Researcher: The target is a bacterial heme-binding protein, with this sequence: MALTLAEANRVVEAAIAKAGEMNIKISVAVCDAGGRLVAFNRMDGAFFAGGFGSQGKAIASAAFARPSGAIDPTRAIVQCIREAEGDHMIPSQGGMPIIRNGVIEGGCGVGGGTSEQDEECAQAGIAAL

The starting minibinder is: MSEEERKKAEEVLKKAGISVEDVLAVLSMPDEEMRKKIKEYKQKLESNGNTKWWRVLHILLAS

Predicted complex (target, then binder):
């Protein structure tokens, strides 16, 4: 079953709730398995460039079916794949894949905190599913 | 990466006429050749209906 808008909104809301617990301001993006944006919110006062980061991390997590931080961005092969895809992937810590019953359904990416905080928020978002 | 995911990727590559050995050899290529090969594999996979071509090539990231 493909990720629905309602499910993506639950992920976004849970990620933002986690950011509130951590006293940080984030942007959070959820994409489907093809990397297409489904839901996005930016908290008031969140660092604006984190919005682009959240989307790129979601796409990278979905594309590689692993945390976006587990992909080494300095490897030439990673750069070649990103380039061939159109440079939408950001293989940087803060994104998590959405996998249910062994099937990649999308990704959740967060920007605005430290890399670790961003990843924790993405994890918390996905856990709401 | 699961063994099931690897086997599926290998089957997709075979159907597209792409040798798994050749794909893995890409990791040893100079950057310009690597870039050309990745674009070539993207086109072959897309021509075979694999619009998420990067998922098939993720075997390159396991090494």
């Amino acid at each position: 079953m493909a990720l629905t808008l309602a499910e993506a909104n639950r992920v976004v809301e849970a990620a933002i709730a986690k950011a509130g617990e951590m006293n940080i301001k984030i942007s959070v993006a959820v994409c489907d398995a093809g990397g297409r944006l489904v839901a996005f919110n930016r908290m008031d006062g969140a660092f604006f460039a984190g919005g682009f980061g959240s989307q790129g991390k979601a796409i990278a997590s979905a594309a590689f079916a692993r945390p976006s931080g587990a992909i080494d961005p300095t490897r030439a092969i990673v750069q070649c794949i990103r380039e061939a895809e159109g440079d939408h992937m950001i293989p940087s810590q803060g994104g998590m894949p959405i996998i249910r019953n062994g099937v990649i359904e999308g990704g959740c990416g967060v920007g605005g905190g430290t890399s670790e905080q961003d990843e924790e928020c993405a994890q918390a978002g996905i856990a709401a599913l | 990466m699961s063994e099931e995911e690897r086997k599926k990727a290998e089957e997709v590559l075979k159907k597209a006429g792409i040798s798994v050995e050749d794909v893995l050899a890409v990791l040893s290529m100079p950057d310009e050749e690597m870039r050309k090969k990745i674009k070539e594999y993207k086109q072959k996979l897309e021509s075979n209906g694999n619009t998420k071509w990067w998922r098939v090539l993720h075997i390159l990231l396991a090494s």

Modeller: Every structure and outcome here is computed, with effects judged by comparing predicted interfaces rather than by measurement.

Researcher: The first variant is Leu27Ile/Ser63Asp. Leu27, in the binder's second helix, rests on target Ile77, while the terminal Ser63 grazes target Arg75.

Modeller: Predicted affinity is essentially unchanged, and the parent sequence stays. Neither new residue keeps a steady contact, which suggests that those lost contribute little here.

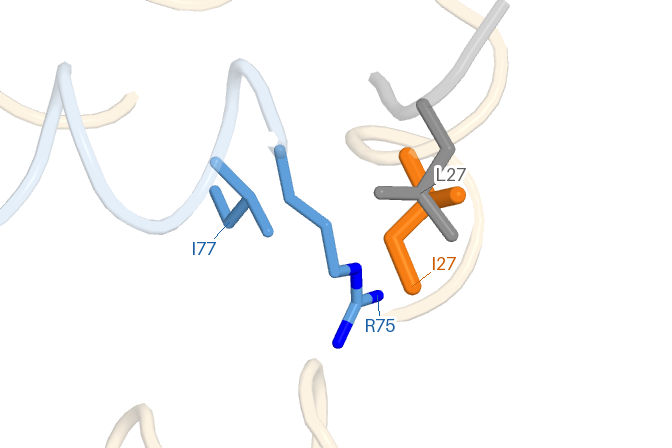
Leu27Ile near target Arg75 and Ile77, with the old side chain gray, the new one orange and target residues blue. Throughout, dashed lines are the polar contacts of just the one model drawn; the text follows the consensus of the predictions, so the two can differ.

Researcher: What about Met34Val/Arg35Met/His58Glu? In the third helix, Met34 lies against target Ala76, Ile77 and Cys80, and Arg35 forms a salt bridge with target Glu83. His58, in the fourth, has no steady partner.

Modeller: It ranks far lower, with no reliable placement on the target. Shortening a hydrophobic side chain, removing a charge pair or adding an acid could each contribute.

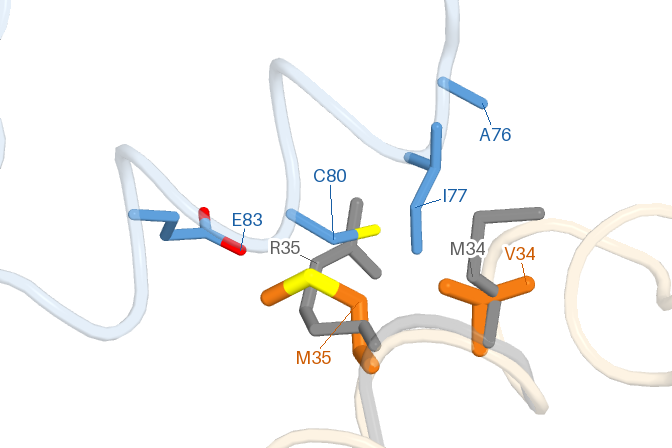
Met34Val/Arg35Met laid onto the earlier pose, beside target Ala76, Ile77, Cys80 and Glu83.

Researcher: Next is Asp31Met/Met34Trp/Trp53His. Besides Met34, it replaces Asp31, which brushes target Ala76 and Cys80, and Trp53, which covers target Ile81, Ala84 and Glu85 from the fourth helix.

Modeller: Predicted affinity decreases sharply, and the binding arrangement becomes uncertain. Tryptophan may be too bulky for position 34, and histidine too small and polar for 53, but their effects can't be separated.

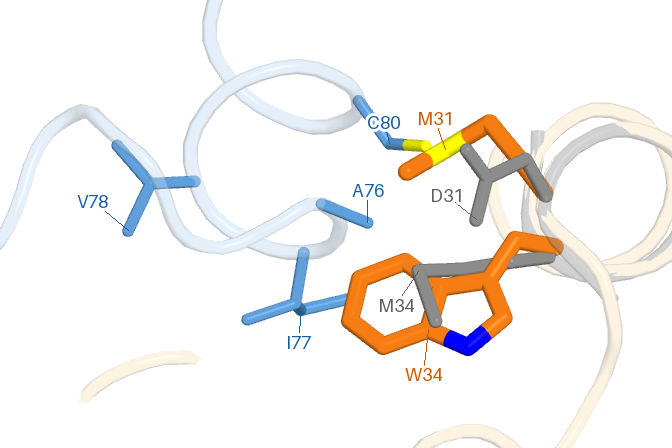
Met34Trp/Asp31Met laid onto the earlier pose, with target Ala76, Ile77, Val78 and Cys80.

Researcher: And Val12Ser? That valine sits in the binder's first helix, with no regular target contact.

Modeller: This edit is predicted to be harmless, but brings no gain and isn't kept. Serine also stays clear of the target, probably explaining the indifference.

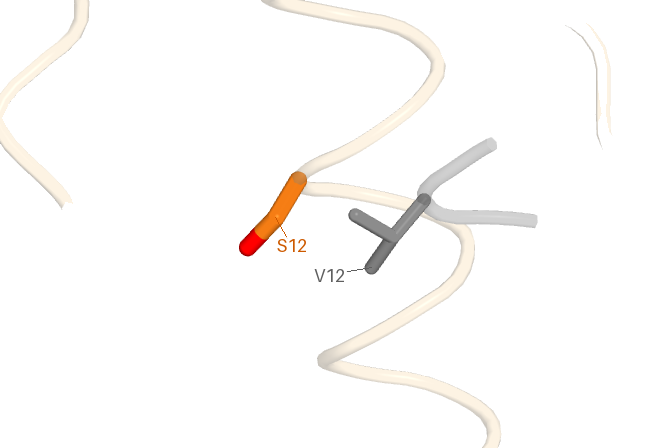
Val12Ser, with no target residue close enough to draw.

Researcher: How does Ile38Val/Thr51Asp fare? Ile38, in the third helix, meets target Ile77, Cys80 and Ile81. Thr51, in the following loop, touches nothing consistently.

Modeller: It ranks higher and becomes the parent sequence. Val38 keeps Cys80 and Ile81 but gives up Ile77, and Asp51 has no steady partner. Binder His58 now meets target Phe64 and Arg66, while binder Leu60 leaves Ile77 and Leu61 leaves Phe64. The smaller valine may let the helices settle differently, though either edit could be responsible.

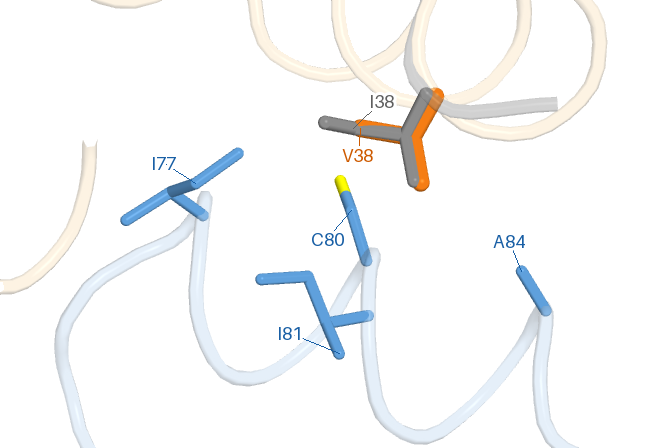
Ile38Val among target Ile77, Cys80, Ile81 and Ala84.

Researcher: Then comes Met1Phe/Arg35Trp. The binder's Met1 skims target Phe64 and Arg66, and Arg35 pairs with target Glu83.

Modeller: That is expected to hurt badly, and no dependable pose emerges. Tryptophan can't supply the positive charge that suits Glu83, a plausible cause, although Met1 changes too.

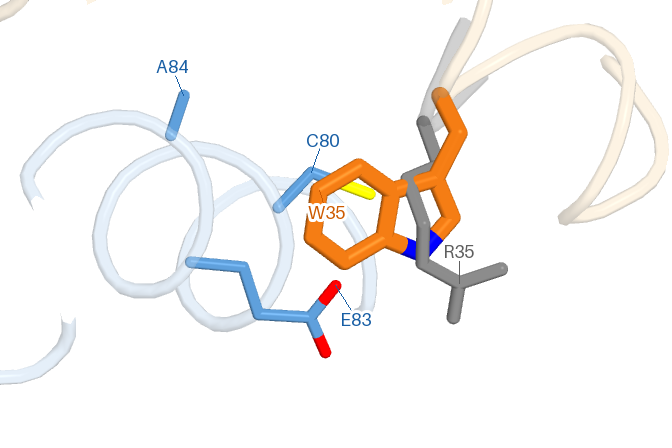
Arg35Trp laid onto the earlier pose, near target Cys80, Glu83 and Ala84.

Researcher: What about Met1Val/Arg55Tyr? Alongside that lightly touching Met1, it replaces Arg55 in the fourth helix, which hydrogen-bonds to the backbone of target Ala62 and leans on target Ile104.

Modeller: The ranking hardly moves, so the parent sequence stands. Tyr55 has no lasting contact, and Val1 just reaches target Ala65. The pose shifts: binder Ser2 and Glu5 hydrogen-bond to the backbones of target Gly102 and Ile104, respectively, while binder Lys52 leaves target Ala33 and Trp53 leaves Ile81 and Ala84. The gains may offset the losses.

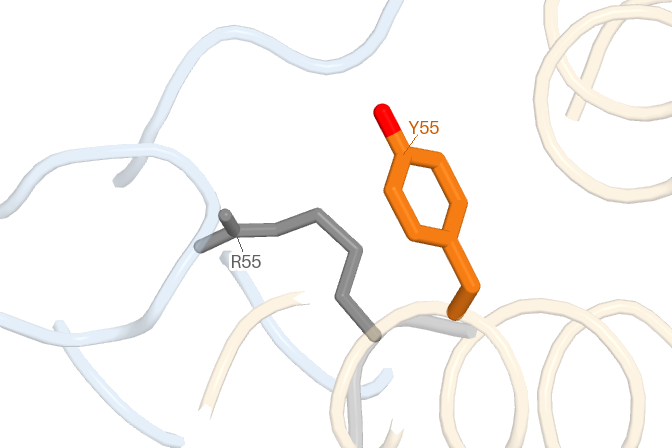
Arg55Tyr with the old binder laid onto the new pose, and no target residue near enough to draw.

Researcher: Consider Leu27Phe/Ala62Tyr. Leu27 sits on target Ile77, and the binder's Ala62, ending the fourth helix, makes a backbone hydrogen bond to target Arg75.

Modeller: The pair is predicted to be very harmful, leaving the binder without a convincing placement. One or both aromatic rings may be too large for the space around Ile77.

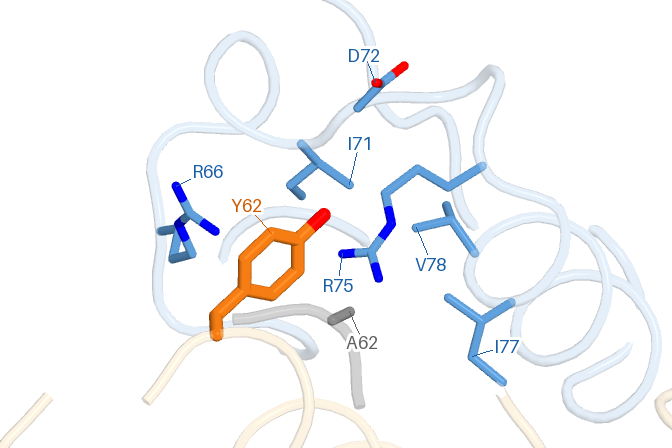
Ala62Tyr laid onto the earlier pose, with target Arg66, Arg75, Ile77 and Val78 among the residues drawn.

Researcher: And Leu27Tyr/Lys42Ile/Leu61Asn? Binder Leu27 and Leu61 both touch target Ile77, and Leu61's backbone bonds to target Arg75. Lys42, in the third helix, lies against target Ala84.

Modeller: This also ranks far lower, with no trustworthy pose. Position 27 again receives a ring, and polar asparagine seems a poor partner for Ile77, but no edit can be singled out.

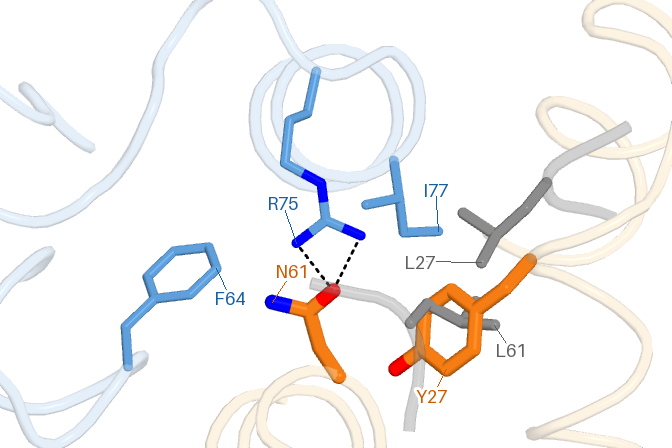
Leu61Asn/Leu27Tyr near target Phe64, Arg75 and Ile77.

Researcher: What does Met34Val do alone? The methionine spans target Ala76, Ile77 and Cys80.

Modeller: Predicted affinity decreases steeply, and the complex is no longer modelled with confidence. Here the edit is isolated. Valine is hydrophobic too, but short and branched, so methionine's flexible reach along the target helix probably matters.

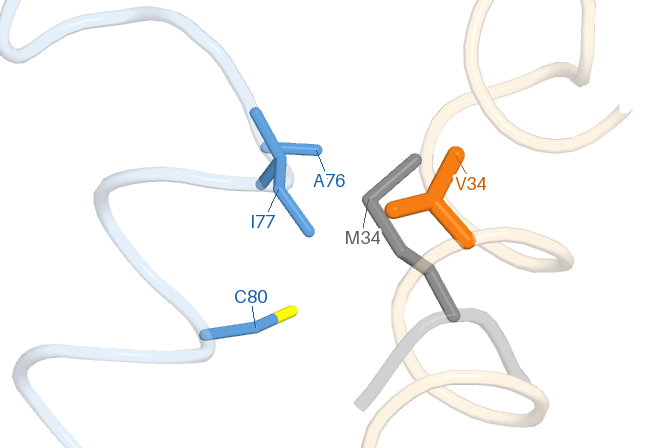
Met34Val beside target Ala76, Ile77 and Cys80.

Researcher: Next is Asp31Glu, early in the third helix, where aspartate only brushes target Ala76 and Cys80.

Modeller: It is predicted to be helpful and joins the parent sequence. Glu31 settles against Ala76, presumably because an extra methylene extends its reach without changing the charge. Binder Leu60 regains target Ile77, Leu61 moves from Ile77 to target Phe64, and His58 loses its packing on Phe64.

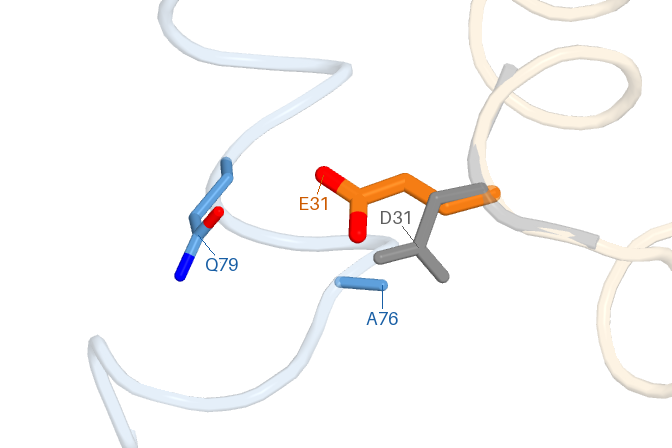
Asp31Glu near target Ala76 and Gln79.

Researcher: What about His58Val? That fourth-helix histidine now makes only glancing contact with target Phe64.

Modeller: The variant ranks far higher and is the new parent sequence. Val58 packs against Phe64, and a compact nonpolar side chain likely suits that ring better than polar histidine. Binder Lys42 gains a hydrogen bond to target Ala84's backbone, and Leu61 replaces Leu60 on Ile77. Binder Trp54 and Arg55 lose packing on target Glu85 and Ile104, respectively.

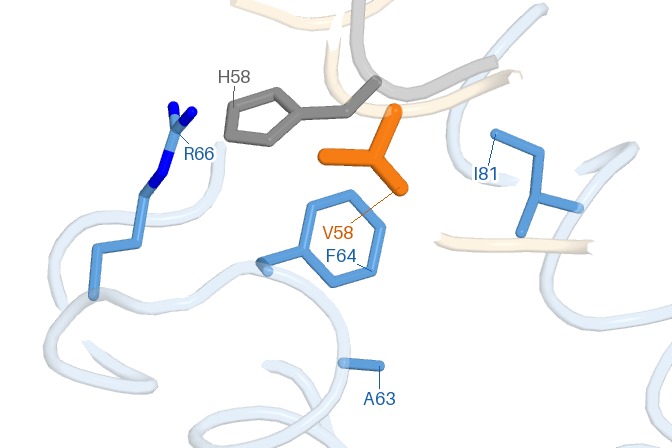
His58Val with target Ala63, Phe64, Arg66 and Ile81.

Researcher: And Val26His, in the second helix? The valine just reaches target Ile77.

Modeller: It is expected to hurt considerably. His26 has no steady contact. Binder Trp54 regains target Glu85, but the hydrogen bonds from binder Lys42 to Ala84 and Leu61 to Arg75 disappear. So faint an original contact hardly explains the drop; histidine may disturb the binder's own packing.

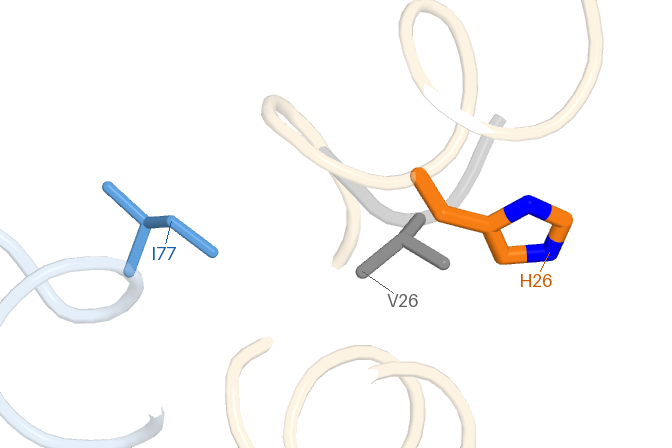
Val26His near target Ile77.

Researcher: Then Glu31Lys/Asp51Ala. Glu31 rests on target Ala76, and in this parent sequence the loop's Asp51 forms a salt bridge with target Arg36.

Modeller: Predicted affinity decreases. Lys31 keeps Ala76 and hydrogen-bonds to target Gln79, but Ala51 has no partner. Binder Trp54 gains target Glu85 and Val58 gains Ile81, while Lys42's hydrogen bond goes, Lys52 leaves target Gly34 and Trp53 leaves Ile81. Losing the salt bridge may loosen the loop, though the charge reversal at 31 could also matter.

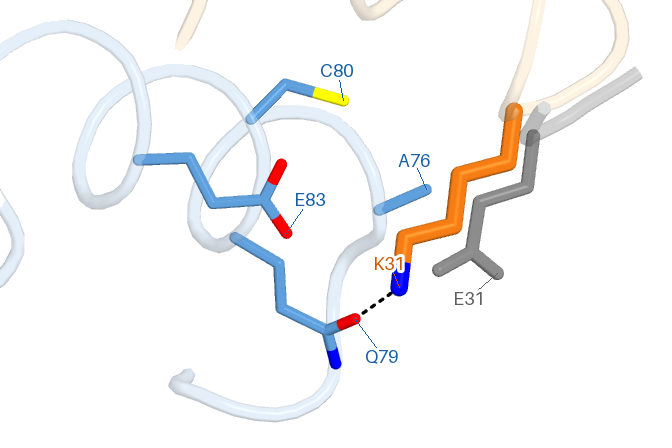
Glu31Lys beside target Ala76, Gln79, Cys80 and Glu83.

Researcher: How about Trp53Phe? The binder's tryptophan lies across target Ile81, Ala84 and Glu85.

Modeller: That ranks much lower. Phe53 holds none of those contacts. Binder Lys52 and Trp54 both leave target Gly34, and Lys42 trades its bond to Ala84 for packing on Glu85. Being aromatic seems insufficient: this stretch probably needs tryptophan's broad double ring.

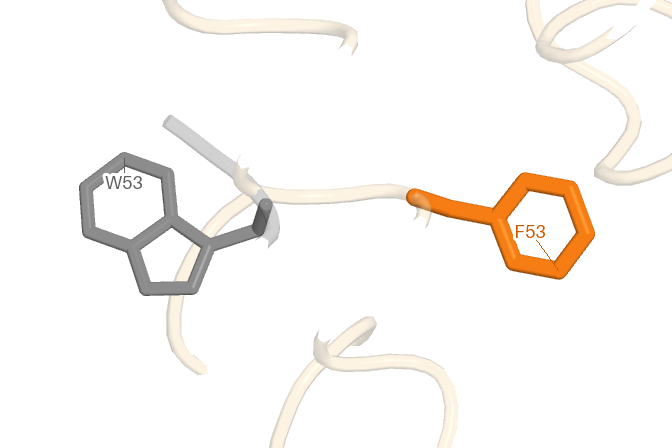
Trp53Phe with the old binder laid onto the new pose, and no target residue within drawing range.

Researcher: What of Trp54Tyr/Arg55Ile/Ser63Glu? Trp54 contacts target Gly34, Ala63 and Met89. Arg55 now lies on Ala63 and hydrogen-bonds to its backbone, while Ser63 skims target Arg66 and Arg75.

Modeller: The combination is predicted to be strongly harmful. Tyr54 keeps the old partners, adds target Glu85 and hydrogen-bonds to Gly34's backbone, but Ile55 and Glu63 engage nothing steadily. Binder Leu61 gains target Phe64 yet loses its bond to Arg75, and Lys42 loses its bond to Ala84. Losing Arg55 may contribute, although its earlier replacement was tolerated in a shifted pose.

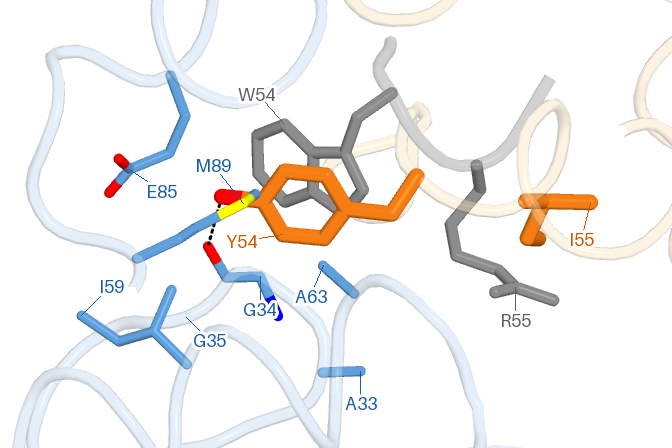
Trp54Tyr/Arg55Ile with target residues including Gly34, Ala63, Glu85 and Met89.

Researcher: And Leu27Ile/Ser28Asn/Ala62Val? Leu27 touches target Ile77, and Ser28 has no regular partner. The binder's Ala62 now meets target Phe64, with a backbone hydrogen bond to target Arg66.

Modeller: Predicted affinity increases, making this the parent sequence. Ile27 retains Ile77, and Asn28 makes no steady contact. Val62 lacks the Arg66 bond but touches both Phe64 and Ile77. A modestly larger nonpolar side chain plausibly fills the space between them, though no variant isolates that edit.

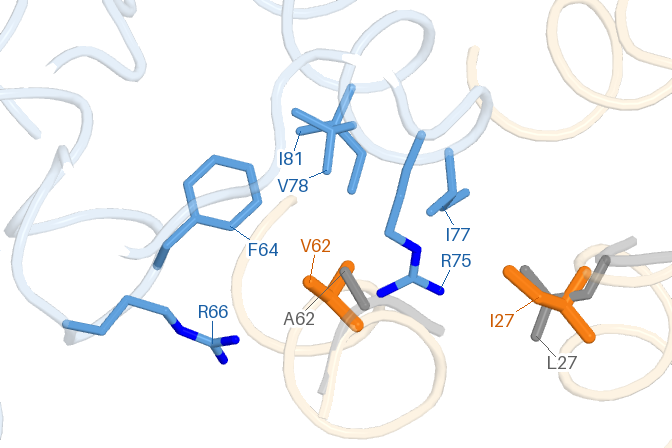
Ala62Val/Leu27Ile with target residues including Phe64, Arg66, Arg75 and Ile77.

Researcher: What about Val58Ile? The binder's valine sits against target Phe64.

Modeller: It ranks about level and isn't adopted. Ile58 keeps Phe64 and adds target Ala63 and Ile81, while binder Trp54 picks up Glu85 and Arg55 packs on Ala63. Valine apparently already supplies the nonpolar contact that matters.

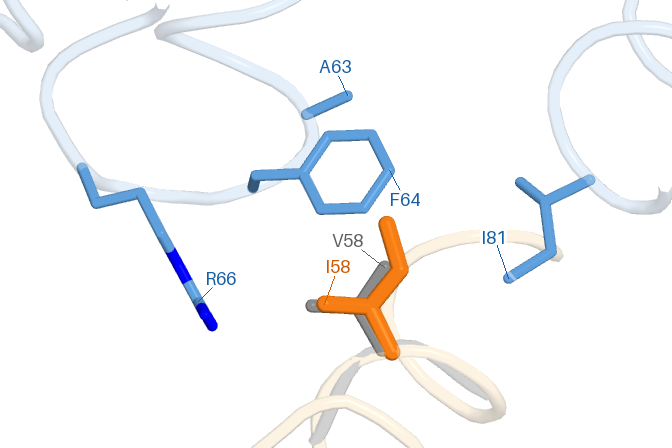
Val58Ile among target Ala63, Phe64, Arg66 and Ile81.

Researcher: Which design is best overall?

Modeller: The one carrying Leu27Ile/Ser28Asn/Asp31Glu/Ile38Val/Thr51Asp/His58Val/Ala62Val. It ranks far higher than the start, with a confidently predicted interface.

Its sequence is: MSEEERKKAEEVLKKAGISVEDVLAVINMPEEEMRKKVKEYKQKLESNGNDKWWRVLVILLVS

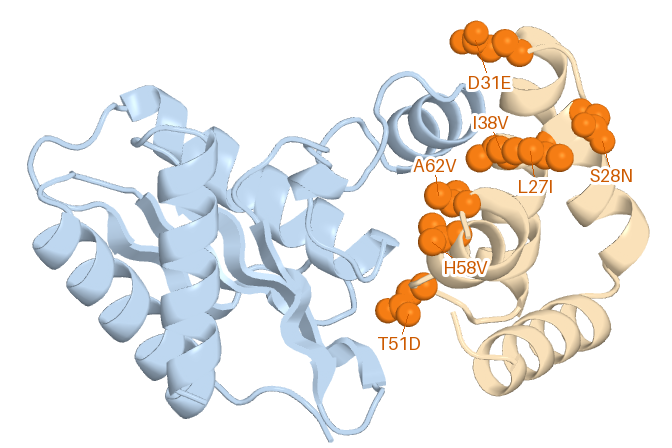
The final complex, with the target pale blue, the binder pale orange and side chains that differ from the start as orange spheres.

Researcher: So what does this target want from a binder?

Modeller: The predictions favor well-fitted hydrophobic side chains along the target helix from Ala76 to Glu85 and against Phe64. On the binder, single edits support methionine at 34, tryptophan at 53, glutamate over aspartate at 31, and valine or isoleucine at 58. Aliphatic residues at 27, 38, 61 and 62 complete the packing around target Ile77 and Ile81, while Trp54 covers target Gly34, Ala63 and Met89.

Polar contacts accompany this packing: binder Arg35 pairs with target Glu83, Asp51 with target Arg36, and Arg55 bonds to the backbone of target Ala63. Keeping them looks sensible, though their support comes only from combined edits.

The predictions disfavor valine at 34, phenylalanine at 53 and histidine at 26. Less certainly, they argue against aromatic rings at 27, 34, 35 and 62, and against asparagine at 61. Extra contacts alone don't reliably raise predicted affinity; the size and chemistry of each side chain appear to matter more.